# Exploring a minibinder against an AMIN-like domain

The target, an AMIN-like domain-containing (lipo)protein from Corynebacterium, possibly just one domain of it: MIPIGMIVGNYDDYDQVTINFAGTNTPEWTAEYIDNPTQQGSGRPIKYDGDHALNLYIKNVAMPFEVGRDDPNLSPVPGIGSAVSEVRSGGTFEGQAQFVIGLKDSKHPYKVHTEQNPTRLIIDVQH

The starting 66-residue minibinder: RKRVYINQRSPFFETGAEVVAYVREFGYPDAVEAHLVSATPDAQTYDVIFADGDIRRFRFIRAKRR

Predicted starting complex, target first:
């Protein structure tokens, strides 16, 4: 599977980040707060908009050309609510995609789950 | 107002039908209709109607091509 888009929603009690995937696999993910995130492989800093960064790592990700797709547009998406300031791609290295969610003010509580049809990883960030 | 707002990057659309098709592919399979709210050089905003009657406001940020 490959990531194909990022969405930020503003709901009553949480901001929601959605990572959309092409493919039918269930995403395997980890998430942790790392305020000074770095690119996988190179170690270069990833700049983000926000006071804290929630880092997502998704395994078993292919490169777009490996599945016959053009490179997706994964340019940063600004937040539209009170918790998420932006979401951006950190790229894919050795089958692991990285995303950085910039958060406003504090390290907000969050929950992560997956949905299918279409495949997506969903992060609910509490206000 | 407590309207649900959804932000994402996309191509620009000419019709509500194009918006529905795109939104269905990118995370919202129960979208049924879309209506243009506003457009600027940088973004288009649509109200998207869902099968259950829910309405959410989508802001589509112009994808850069330079």

The binder's first strand pairs with the target's backbone at Val8 and Asn10. Nearby lie the target's strand residues Ile4, Ile7 and Asn20, and loops carrying Tyr11, Ser75 to Ile80, and Pro118.

Every structure and effect on binding here is computed, not measured. Each variant swaps binder residues in the baseline, the best design so far.

## 1. Arg9→Gln

Arg9, on the first strand, hydrogen-bonds to the backbone of target Ser75 and Pro76 and packs against Ser75 and Val77. Would glutamine be preferred?

No, the baseline is predicted to bind better. The variant has no reliable pose; shorter, neutral glutamine may struggle to reach that loop.

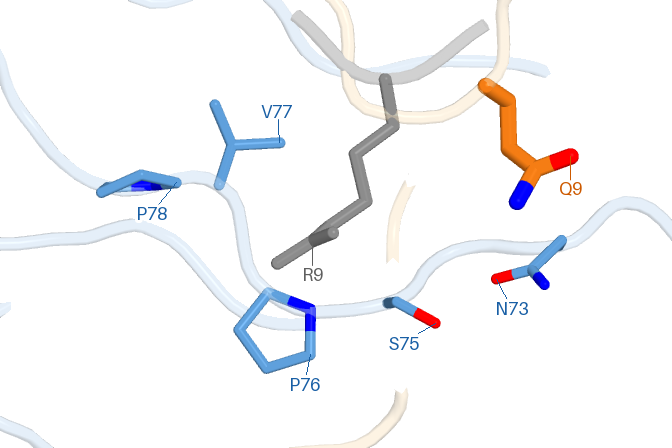
Arg9→Gln near target Ser75, Pro76 and Val77, with the old side chain gray, the new one orange and target residues blue. Only one of the repeated predictions is pictured each time, with dashes for its possible hydrogen bonds; only those that persist from model to model count as bonds in the text.

## 2. Asn7→Gln

Asn7 pairs with the backbone of target Val8, hydrogen-bonds to Pro78's backbone and packs against Val77 and Ile80. What happens to binding with glutamine?

Predicted binding rises sharply, making this the baseline. Gln7 keeps those contacts except Val77, which binder Arg9 also loses. The longer amide may fit this design better, but the contacts do not explain the gain.

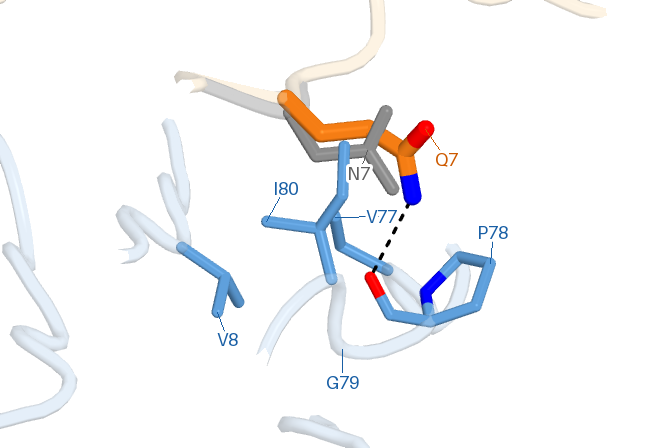
Asn7→Gln beside target Val8, Pro78 and Ile80.

## 3. Phe26→Leu

Phe26, on the helix, rests against target Ile4 and Asn20. Is leucine likely to make the binder stickier?

No, it is predicted to be far less sticky. Leu26 meets target Ile7 and bonds to Asn20 through its backbone, but misses Ile4. Binder Ile6, Tyr28 and Pro29 lose their packing too, suggesting that the broad ring helps seat the whole binder.

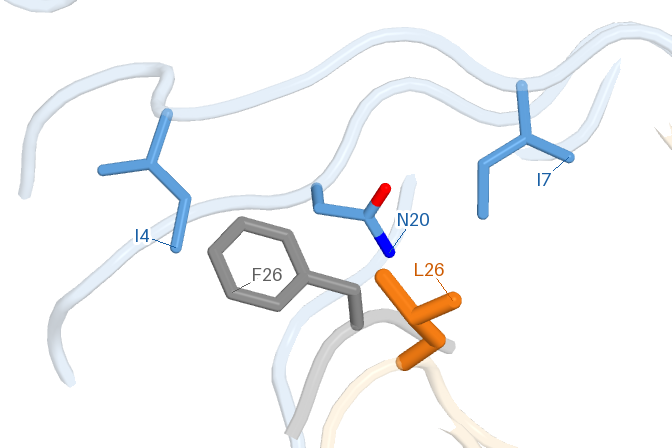
Phe26→Leu with target Ile4, Ile7 and Asn20.

## 4. Ile61→Tyr

Ile61, on the fourth strand, packs against target Pro78. Would tyrosine engage the target better?

No, the prediction strongly favors the baseline. No dependable pose emerges, perhaps because the ring is too bulky here.

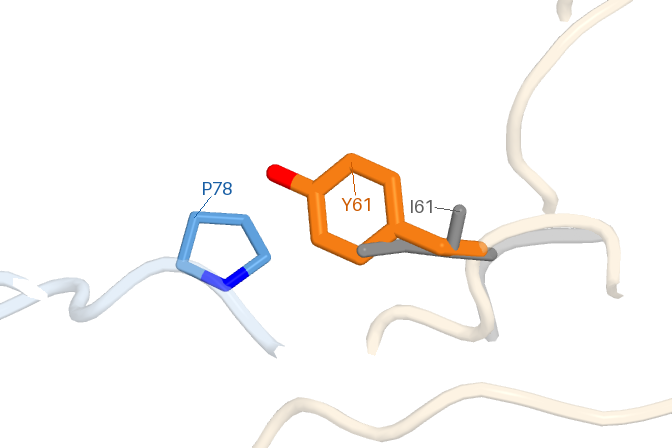
Ile61→Tyr beside target Pro78.

## 5. Gly27→Asp and Ala63→Tyr

Both sit in loops. Gly27's backbone hydrogen-bonds to target Asn20 and Arg120, while Ala63 grazes Asn73. How does binding respond to these swaps?

Predicted binding falls steeply, and the pose is uncertain. Aspartate might strain a turn suited to glycine, or tyrosine might crowd the edge; either could be responsible.

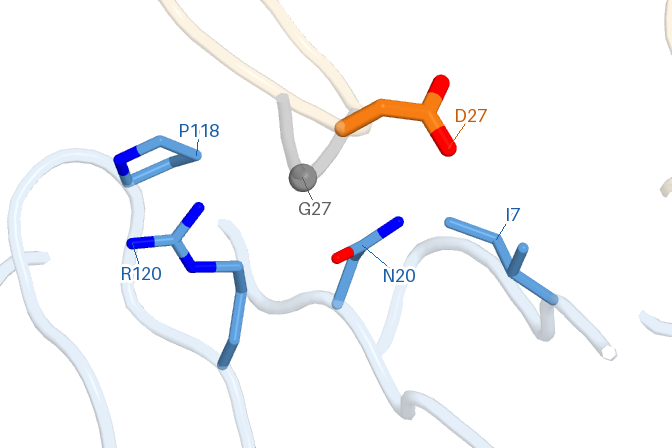
Gly27→Asp near target Asn20, Pro118 and Arg120.

## 6. Arg24→His

Arg24, on the helix, only brushes target Pro118. Does histidine make the binder stickier?

No, expected binding is much weaker, with no trustworthy pose. So slight a contact cannot readily explain this; arginine's charge or its support of the helix may matter.

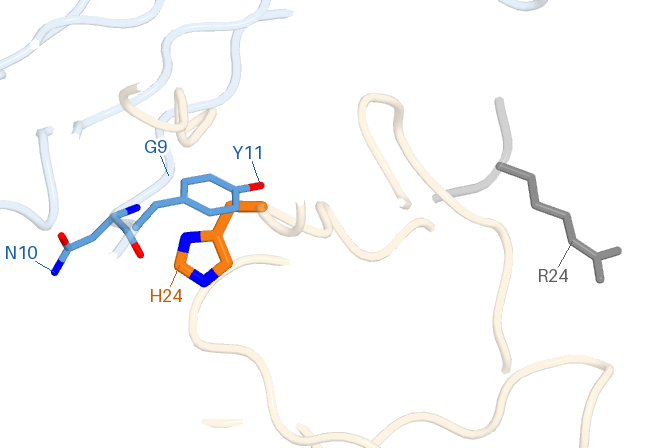
Arg24→His laid onto the earlier design's pose, with target Gly9, Asn10 and Tyr11.

## 7. Pro29→Leu

Pro29, in a loop, packs against target Pro118. Would the leucine variant be preferred?

Yes, it is predicted to bind better and becomes the baseline. Leu29 only skims target Asn117, and binder Gly27 loses its bond to Arg120, but Phe26 gains packing on target Ile7. Removing proline's constraint may let the neighboring ring settle.

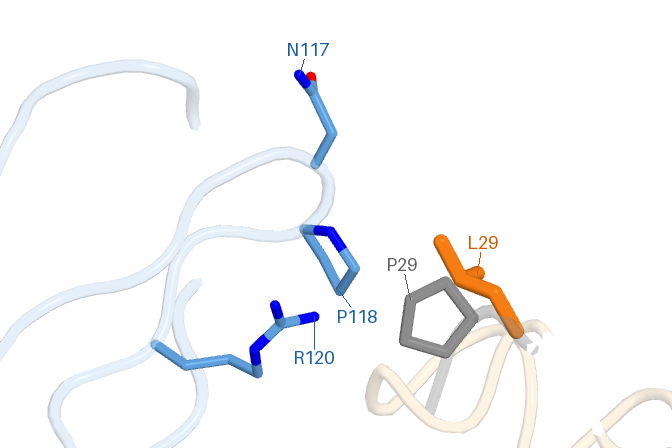
Pro29→Leu near target Asn117, Pro118 and Arg120.

## 8. Gln8→Met and Ile49→Thr

Gln8 packs against target Ile7; Ile49, on the third strand, has no lasting target contact. What do these swaps do to binding?

Predicted binding goes up, and both carry forward. Met8 still packs on target Ile7, and Thr49 stays clear. Nonpolar methionine plausibly suits isoleucine better than an amide does, though neither swap can be credited alone.

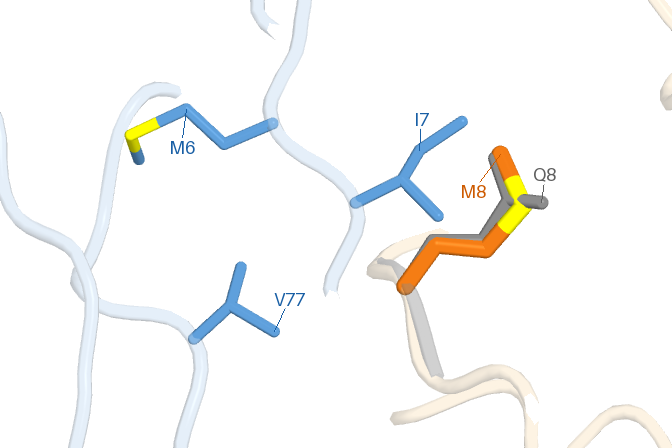
Gln8→Met beside target Met6, Ile7 and Val77.

## 9. Thr45→Val and Ala63→Asn

Thr45, on the third strand, has no regular contact with the target, and Ala63 lightly meets target Asn73. Is this pair likely to be stickier?

No, it is predicted to be less sticky. Asn63 packs against and hydrogen-bonds to Asn73, while Val45 remains apart. An exposed bond may not repay the water it displaces, or valine may disturb the binder itself.

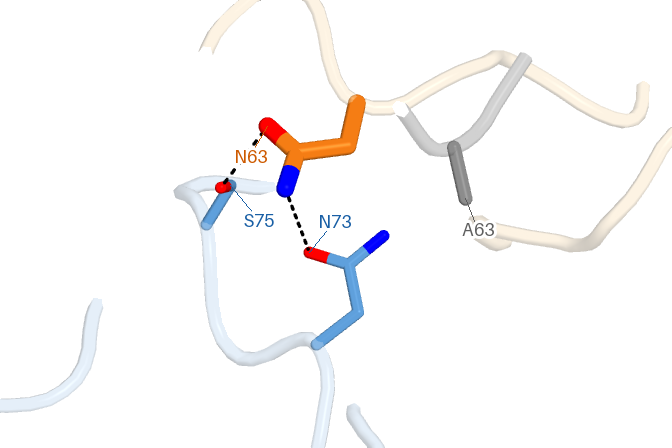
Ala63→Asn near target Asn73 and Ser75.

## 10. Arg56→His and Lys64→Pro

In the baseline, Arg56 on the fourth strand just reaches target Tyr11, and Lys64 in the tail grazes Asn73. Would this variant be favored?

Neither design is predicted to bind better, so the baseline stands. His56 loses touch, while Pro64 still grazes Asn73. Both contacts seem peripheral.

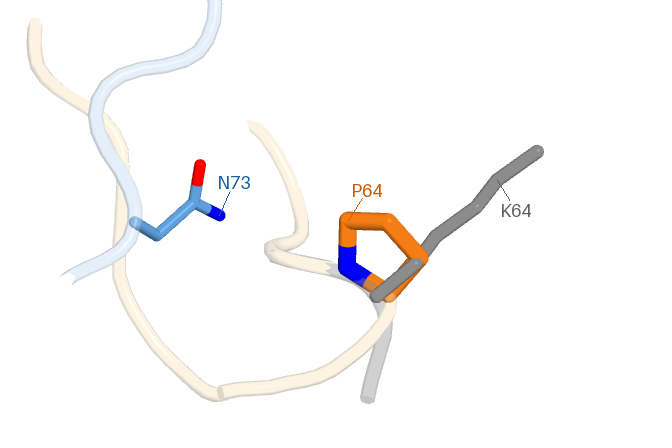
Lys64→Pro beside target Asn73.

## 11. Met8→Val

Met8 lies against target Ile7. What happens to binding with valine?

Predicted binding drops sharply. Val8 keeps that contact and binder Phe26 gains target Gly5, but binder Val4, Tyr5 and Arg9 lose contacts with target Tyr11, Ile80 and Ser75, respectively. Short, branched valine may shift the strand in a way that long, flexible glutamine and methionine do not.

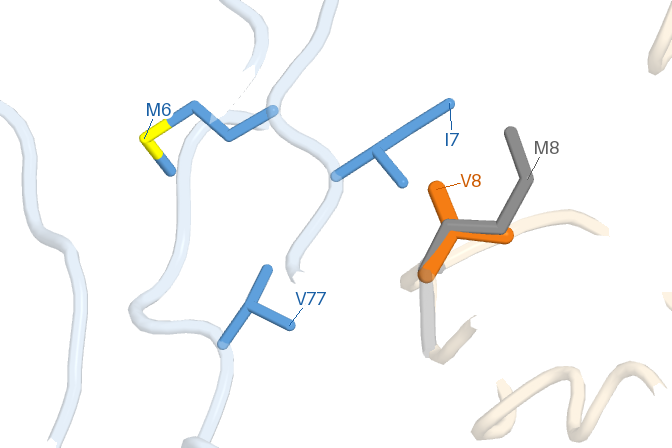
Met8→Val with target Met6, Ile7 and Val77.

## 12. Lys64→Pro

Lys64 makes only glancing contact with target Asn73. Does proline on its own make the binder stickier?

No, predicted binding is about unchanged, and lysine stays. Pro64 packs against Asn73, apparently to little effect.

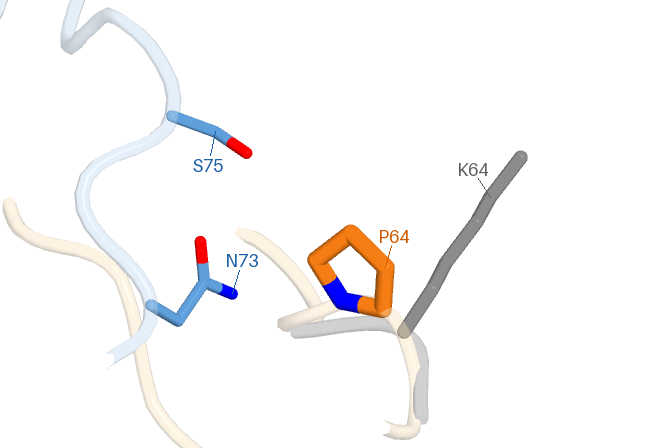
Lys64→Pro near target Asn73 and Ser75.

## 13. Arg65→Pro

Arg65, in the tail, makes no consistent target contact. Would proline be preferred?

No, the two are expected to bind similarly, so arginine remains. Pro65 also stays clear, probably too far out to matter.

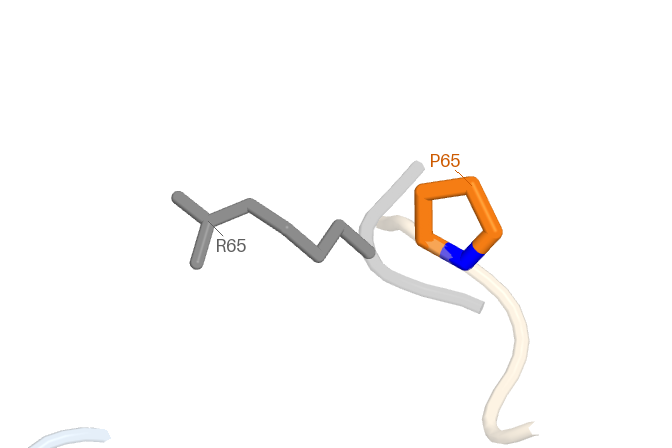
Arg65→Pro, with no target residue close enough to draw.

## 14. Gln7→Asn

Gln7 hydrogen-bonds to the backbones of target Val8 and Pro78 and packs against Ile80. What happens when asparagine returns?

Predicted binding stays about level, and glutamine is kept. Asn7 makes the same contacts. Glutamine's large earlier advantage seems to depend on context, perhaps fading after the swaps at binder positions 8, 29 and 49.

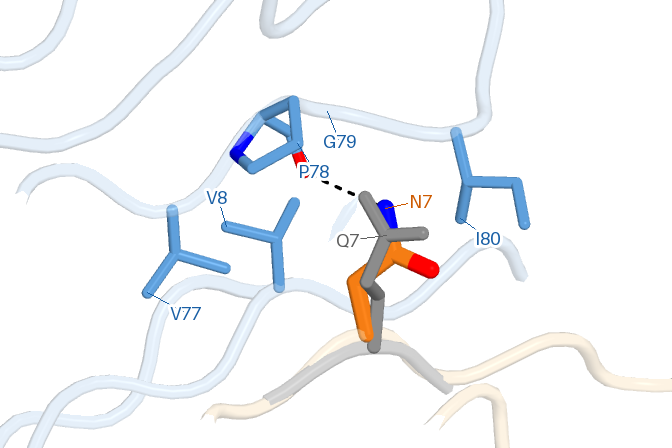
Gln7→Asn beside target Val8, Pro78 and Ile80.

## 15. Lys64→Val

Lys64 sits at the fringe, by target Asn73. Is valine likely to be stickier?

No, the prediction hardly moves, and the baseline holds. Val64 brushes Asn73 too; like proline, it suggests that this position is tolerant.

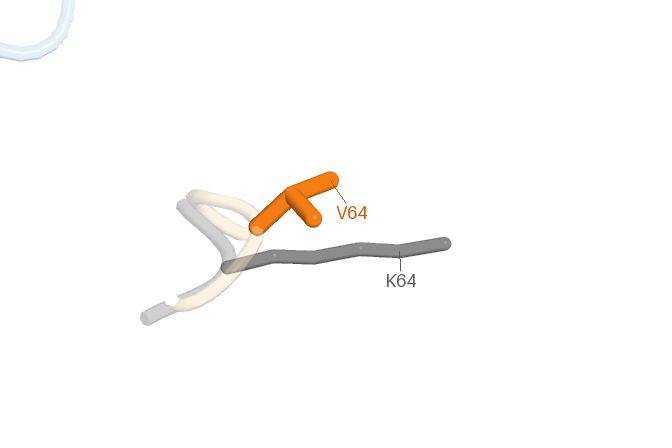
Lys64→Val, with no target residue near enough to show.

## 16. Ile6→Tyr

Ile6, on the first strand, lightly touches target Ile7, Val8, Gly9 and Tyr11. Would tyrosine engage the target better?

No, the baseline is predicted to bind better. Tyr6 packs against target Ile7, Gly9 and Tyr11 and hydrogen-bonds to Tyr11. These added contacts do not explain the loss, though the ring may strain the strand pairing.

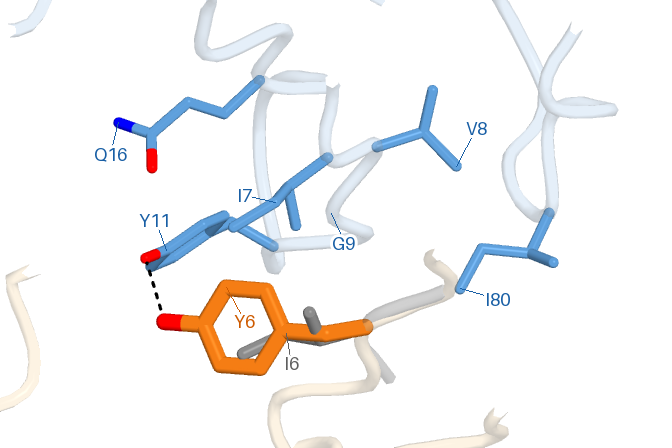
Ile6→Tyr among target Ile7, Val8, Gly9 and Tyr11.

## What this target wants

The best design is variant 8, carrying Asn7→Gln, Gln8→Met, Pro29→Leu and Ile49→Thr: RKRVYIQMRSPFFETGAEVVAYVREFGYLDAVEAHLVSATPDAQTYDVTFADGDIRRFRFIRAKRR

It is predicted to bind far better than the start, with a confidently modelled interface.

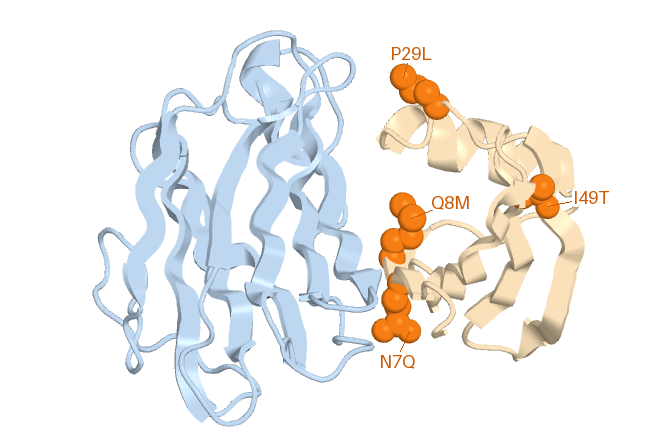
The final complex, with the target pale blue, the binder pale orange and the changed side chains as orange spheres.

The predictions favor a binder strand paired through positions 5 and 7 with target Asn10 and Val8. Position 7 takes either amide side chain in the final setting. Position 8 suits a long, flexible residue such as methionine against target Ile7, and position 9 favors arginine reaching the backbone of target Ser75 and Pro76.

Around that strand, the favored binder keeps aromatic Phe26 over target Ile4, Ile7 and Asn20, Ile61 against target Pro78, and Arg24 on the helix, with leucine in place of proline at 29. Gly27, whose backbone again bonds to target Arg120 in the final model, is prudent to keep, though never swapped alone. Binder positions 64 and 65 appear tolerant.

The predictions discourage tyrosine at binder positions 6 and 61, valine at 8, glutamine at 9, histidine at 24 and leucine at 26, as well as the pairs Asp27 with Tyr63 and Val45 with Asn63. They favor preserving the central fit over simply adding contacts.